A phenylalanine sits in the midst of this site on FlaF from Methylobacterium, a regulator of flagellar biosynthesis. Around it, the target's helices present a mix of greasy and charged side chains to a 63-residue minibinder. Every structure and binding effect described here is computed, not measured.

Target sequence: MSYALNAYARTSRSVMTPREAEAAVLTKAAQRLQIVRDDWANQTAELVPALNFNQKLWTILATASTEQDSPLPPEMKQSMVNLATFVFRRSIETMAEPAPEKLTAIININLNLAAGLSGR

Starting binder: MTREEMIEEFRYMLKEEGYSKDDAELIIALLKTLSDDQLLEAFKQARKQFRIYLKQKKKKKKQ

Each design edits the parent, meaning the best binder so far, and is compared with it.

## Design 1: position 17

If glutamate 17 to tyrosine is engineered into the binder, the target is predicted to find it a looser partner. Glu17, in the binder's first helix, forms a salt bridge with target Lys56. Tyrosine cannot supply that negative charge, and the variant has no reliable bound structure. The parent stays.

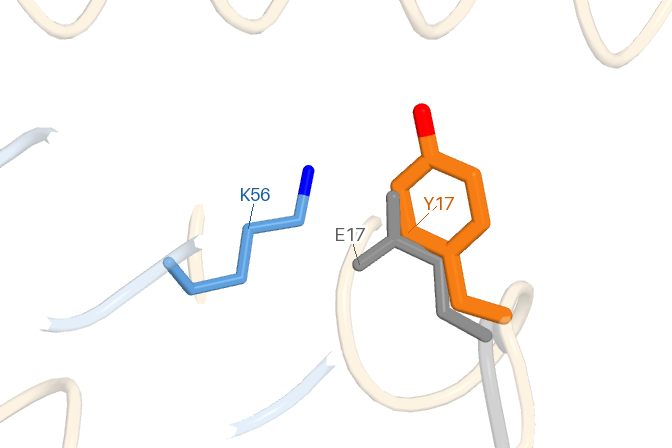
Glutamate 17 to tyrosine beside target Lys56, with the old side chain gray, the new one orange and target residues blue. Only one of the repeated predictions is pictured each time, with dashes for its possible hydrogen bonds; the description keeps to bonds found in a majority of the models.

## Design 2: position 17

Checked in silico, glutamate 17 to asparagine looks like a downgrade. Asparagine is polar, but shorter and neutral, and again the binder cannot be placed with confidence. Two quite different replacements fare alike, suggesting that the charge pairing with target Lys56 matters. Glu17 is kept.

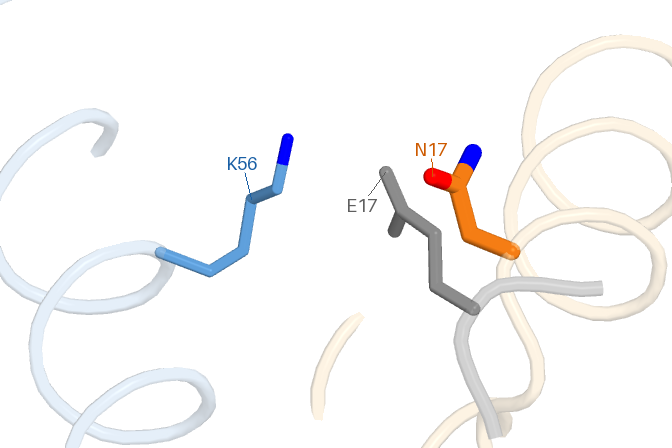
Glutamate 17 to asparagine near target Lys56.

## Design 3: positions 17, 26 and 49

Glutamate 17 to asparagine, leucine 26 to phenylalanine and glutamine 49 to threonine are together predicted to be unfavorable. In the parent, binder Leu26 in the second helix rests against target Val25 and Lys28, while binder Gln49 in the third makes no steady contact. The variant's placement is uncertain. Since Asn17 is a setback by itself, we learn little about the other edits, and none is kept.

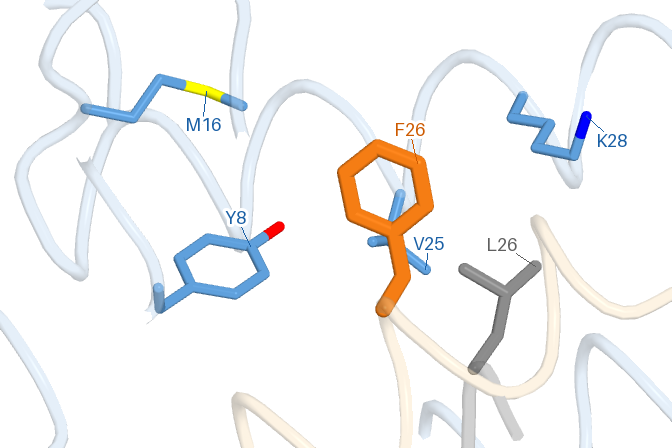
Leucine 26 to phenylalanine with target Tyr8, Met16, Val25 and Lys28.

## Design 4: position 31

With leucine 31 to threonine in place, the target is predicted to be engaged less well than by the parent. Leu31, in the binder's second helix, lies against target Ile60. Threonine is shorter and partly polar, so it probably covers that greasy side chain poorly. No dependable complex emerges, and Leu31 stays.

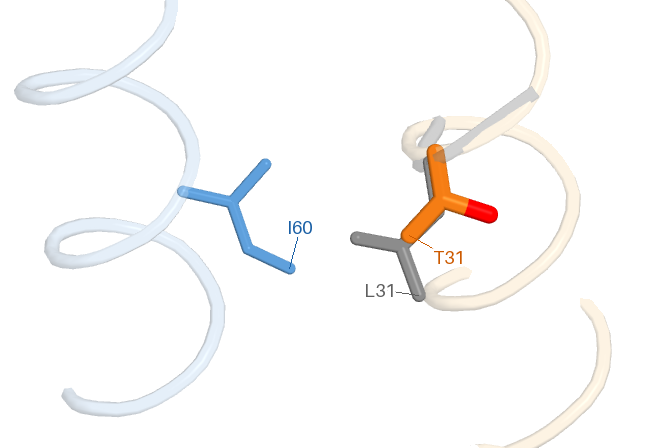
Leucine 31 to threonine near target Ile60, with the variant laid onto the parent's pose.

## Design 5: position 30

Leucine 30 to tyrosine, compared with the parent, is predicted to enhance affinity greatly. From the binder's second helix, Leu30 touches target Glu22, Ile60 and Leu61. Tyrosine keeps those neighbors, reaches target Ala21, Val25 and Leu57 as well, and hydrogen-bonds to Glu22. The likely advantage is that a large ring fills a hydrophobic hollow while its hydroxyl suits the acid alongside.

Elsewhere, binder Leu26 now meets target Phe53, binder Thr33 meets target Ala21, and binder Glu41 meets target Glu67. This design becomes the parent.

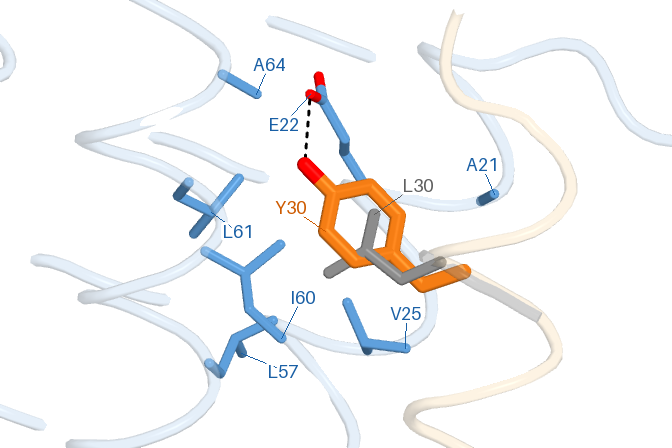
Leucine 30 to tyrosine among target Ala21, Glu22, Val25, Leu57, Ile60 and Leu61.

## Design 6: positions 19, 33 and 41

If tyrosine 19 to phenylalanine, threonine 33 to valine and glutamate 41 to alanine are all introduced, the target is expected to find a tighter partner. In a binder loop, Phe19 gives up tyrosine's hydrogen bond to the backbone of target Asn52 but rests against that residue and Lys56. Binder Val33 retains threonine's contacts with target Pro18 and Ala21, offering a methyl in place of a hydroxyl. Binder Ala41 only grazes target Thr63 and Glu67, and removes an acid from beside the latter.

A better hydrophobic match or less repulsion could each help, but no edit can be credited alone. All three pass into the new parent.

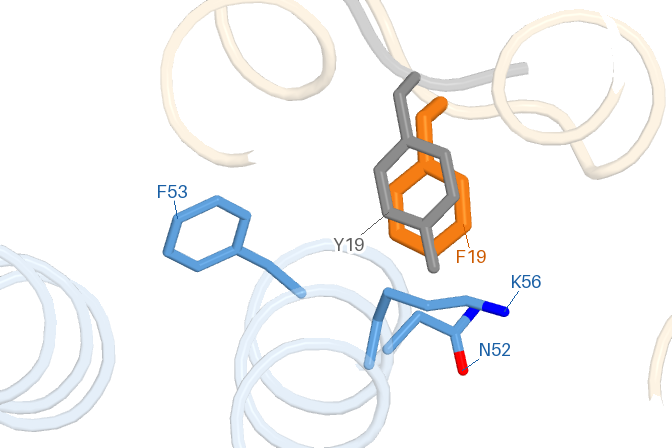
Tyrosine 19 to phenylalanine beside target Asn52, Phe53 and Lys56.

## Design 7: positions 19, 30 and 31

Checked computationally, phenylalanine 19 to glutamate, tyrosine 30 to methionine and leucine 31 to phenylalanine look like a large downgrade. The binder loses the ring lying against target Asn52 and Lys56, loses the ring and hydroxyl at target Glu22, and gains bulk beside target Ile60. Any of these might explain why no trustworthy complex is found. The parent stands.

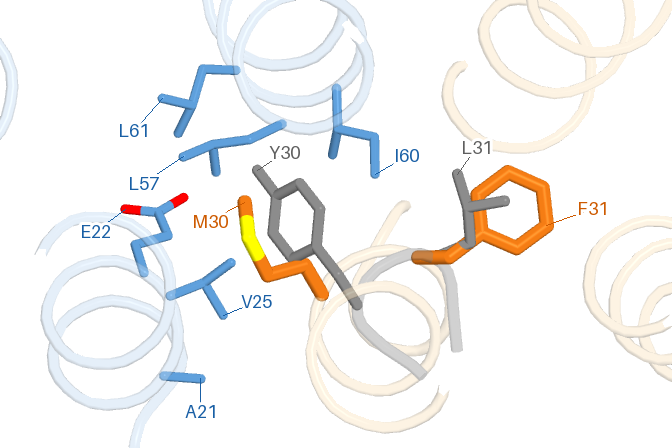
Tyrosine 30 to methionine and leucine 31 to phenylalanine with target Glu22, Val25, Leu57, Ile60 and Leu61.

## Design 8: position 37

Aspartate 37 to glycine is predicted to have essentially no effect. Asp37, in the binder's third helix, touches the target's loop residues Glu67 and Asp69, close to the like charge of Asp69. Glycine removes the repulsion but also most of the contact, and these effects may cancel. Asp37 remains.

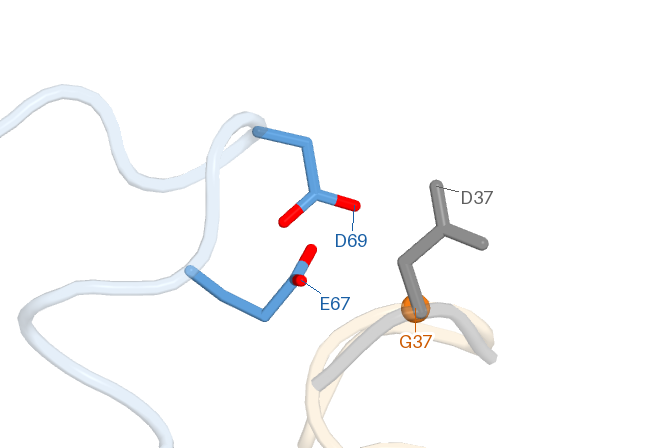
Aspartate 37 to glycine near target Glu67 and Asp69.

## Design 9: position 16

With glutamate 16 to isoleucine in place, the modelled binder engages the target about as well as the parent. Neither side chain makes a lasting target contact from this spot in the binder's first helix. That probably explains why an acid is dispensable here, right next to the sensitive Glu17. The edit is not kept.

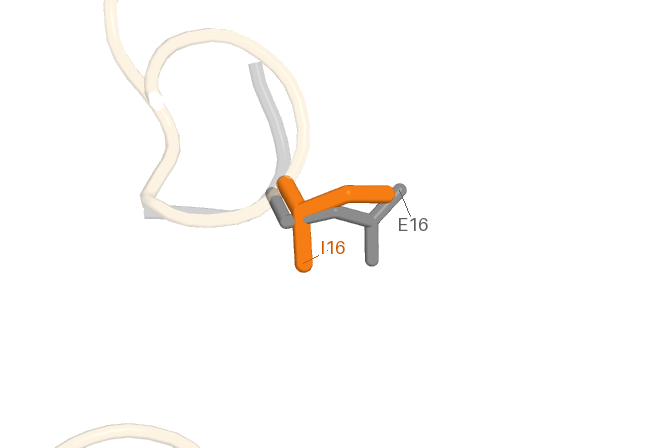
Glutamate 16 to isoleucine, with no target residue close enough to draw.

## Design 10: position 45

Glutamine 45 to lysine is predicted to preserve the parent's affinity. Gln45, in the binder's third helix, just brushes target Thr59 and Thr63. Lysine settles against Thr59 but finds no salt bridge, while binder Asp37 loses touch with target Asp69. This looks like a minor reshuffle at the rim, and the parent is unchanged.

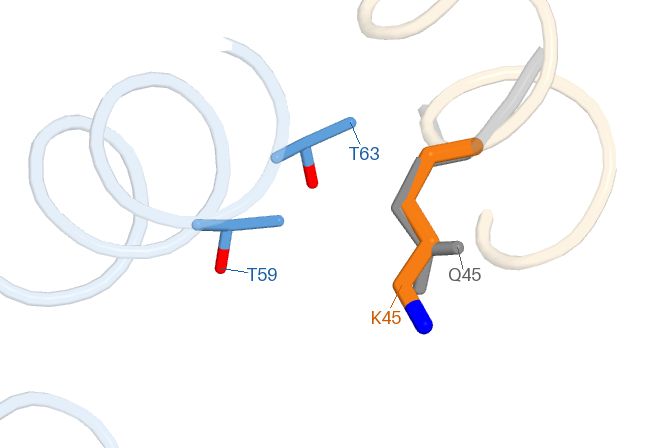
Glutamine 45 to lysine near target Thr59 and Thr63.

## Design 11: positions 17, 33 and 34

If glutamate 17 to asparagine, valine 33 to alanine and leucine 34 to valine are combined, the target is predicted to find a much looser partner. The acid facing target Lys56 goes, and smaller side chains replace binder Val33, over target Pro18 and Ala21, and the binder's loop residue Leu34, over target Ala64. The bound arrangement becomes uncertain. Thinner hydrophobic cover may add to the cost of Asn17, but the effects cannot be separated. All three edits are dropped.

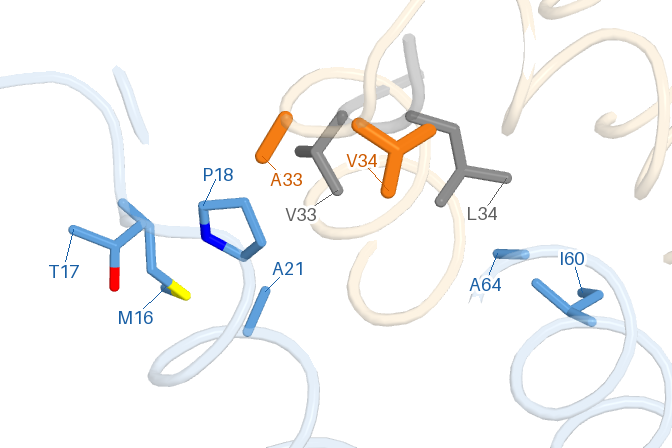
Valine 33 to alanine and leucine 34 to valine near target Pro18, Ala21, Ile60 and Ala64.

## Design 12: position 26

Checked in silico, leucine 26 to aspartate looks like a wash. Like leucine, aspartate touches target Lys28 and Phe53, and it adds a salt bridge to Lys28. Binder Asp37 meanwhile slips away from target Asp69. The new charge pair may only repay the loss of greasy surface and the cost of stripping water from an acid. Leu26 stays.

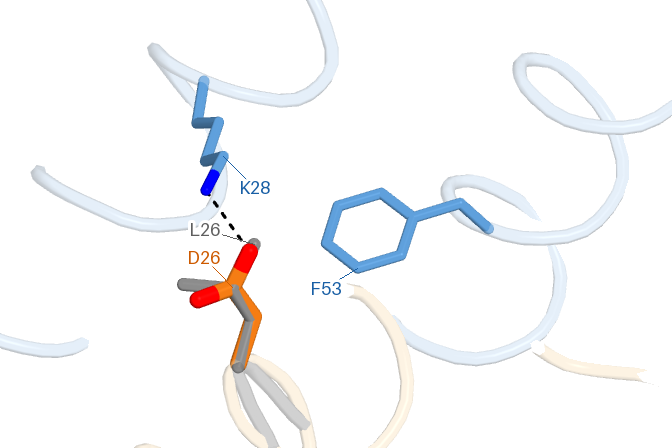
Leucine 26 to aspartate beside target Lys28 and Phe53.

## Design 13: positions 19, 42 and 49

Phenylalanine 19 to tyrosine, alanine 42 to arginine and glutamine 49 to arginine are together predicted to be strongly unfavorable. Binder Tyr19 keeps the contacts with target Asn52 and Lys56. In the binder's third helix, Ala42 hardly reaches the target, whereas Arg42 forms salt bridges with target Glu22 and Glu67 and leans on Ile60 and Ala64. Binder Arg49, replacing another marginal residue, meets target Thr59 and hydrogen-bonds to Thr63. Binder Leu34 and Gln45 also pick up target Pro18 and Thr63, respectively.

However, binder Phe10 and Leu31 both lose target Ile60, and binder Tyr30 loses target Leu57. Bulky Arg42 may be wedging the hydrophobic center apart, though it is not tested alone. The parent is retained.

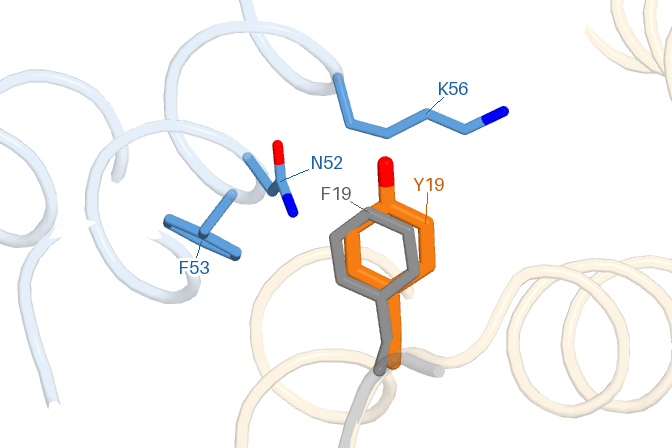
Phenylalanine 19 to tyrosine with target Asn52, Phe53 and Lys56.

## Design 14: position 30

With tyrosine 30 to histidine in place, the target is predicted to be engaged far less well. Histidine still touches target Glu22 and Ile60, but loses Val25, Leu57 and the hydrogen bond to Glu22. Binder Leu34 and Asp37 also part from target Ala64 and Asp69, respectively. A ring alone seems insufficient: like leucine earlier, histidine lacks tyrosine's reach and hydroxyl. Tyr30 stays.

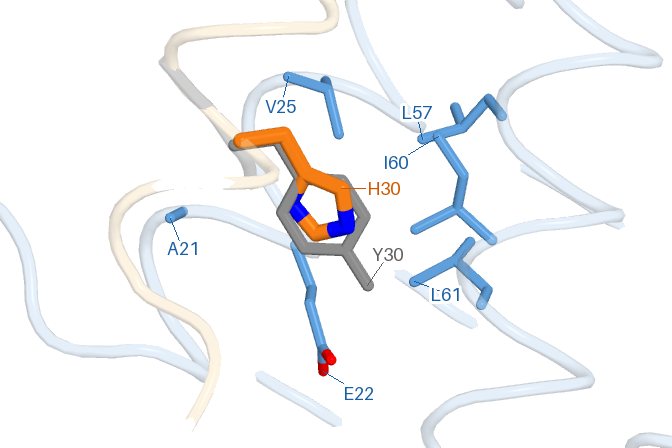
Tyrosine 30 to histidine among target Glu22, Val25, Leu57 and Ile60.

## Design 15: position 49

Glutamine 49 to serine, compared with the parent, is expected to preserve affinity. Binder Gln49 only skims target Lys56 and Thr59, and serine makes no steady contact, so there is probably little to lose. Binder Asp37 again leaves target Asp69 without evident cost. The edit is not adopted.

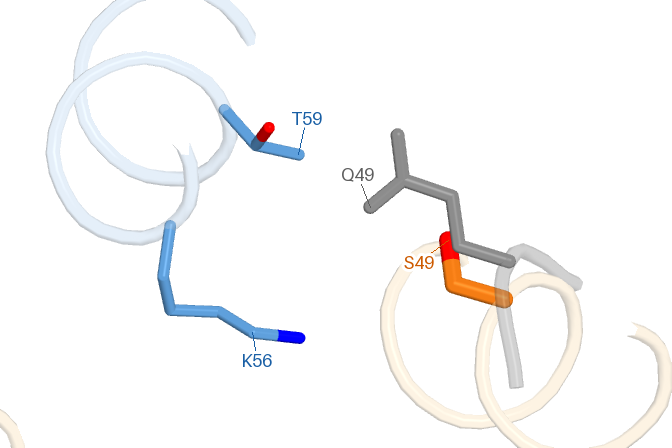
Glutamine 49 to serine near target Lys56 and Thr59.

## Design 16: position 23

If aspartate 23 to lysine is engineered in, the target is predicted to find a far looser partner. Asp23, in the binder's second helix, forms a salt bridge with target Arg32 and rests against Phe53. Reversing the charge likely turns attraction into repulsion, and the variant has no credible docked position. Asp23 is kept.

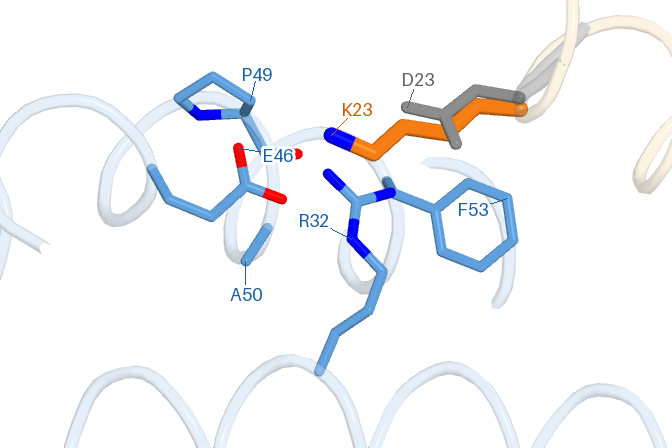
Aspartate 23 to lysine near target Arg32 and Phe53, with the variant laid onto the parent's pose.

## What FlaF wants from a binder

The best overall is design 6, carrying Phe19, Tyr30, Val33 and Ala41. Its modelled interface is confident, and it is predicted to bind far better than the starting binder.

Final sequence: MTREEMIEEFRYMLKEEGFSKDDAELIIAYLKVLSDDQLLAAFKQARKQFRIYLKQKKKKKKQ

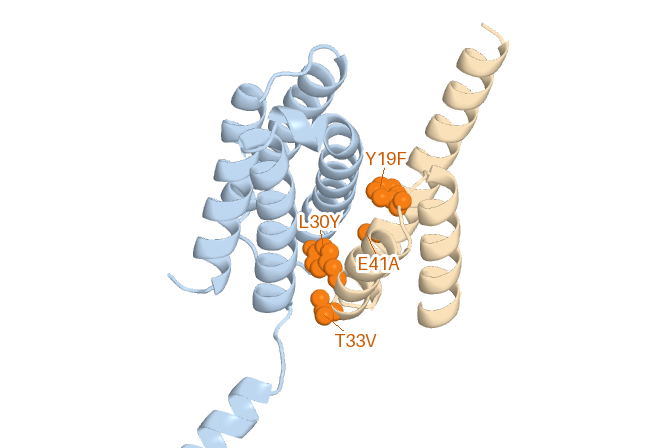
The final complex, with the target pale blue, the binder pale orange and side chains that differ from the start as orange spheres.

The predictions favor tyrosine at binder position 30, covering target Val25, Leu57 and Ile60 while hydrogen-bonding to Glu22. They also favor acids at binder positions 17 and 23, paired with target Lys56 and Arg32, and leucine at 31 against target Ile60. Binder Phe10, Leu14, Ile27 and Leu34 extend the hydrophobic surface but are not tested singly, and Phe19, Val33 and Ala41 are supported only as a group.

Binder positions 16, 26, 37, 45 and 49 each tolerate the single edit tried, without predicted gain. The predictions argue against neutralizing position 17, reversing the charge at 23, or putting smaller side chains at 30 or 31. They also warn against adding salt bridges at the expense of the hydrophobic contacts around target Ile60.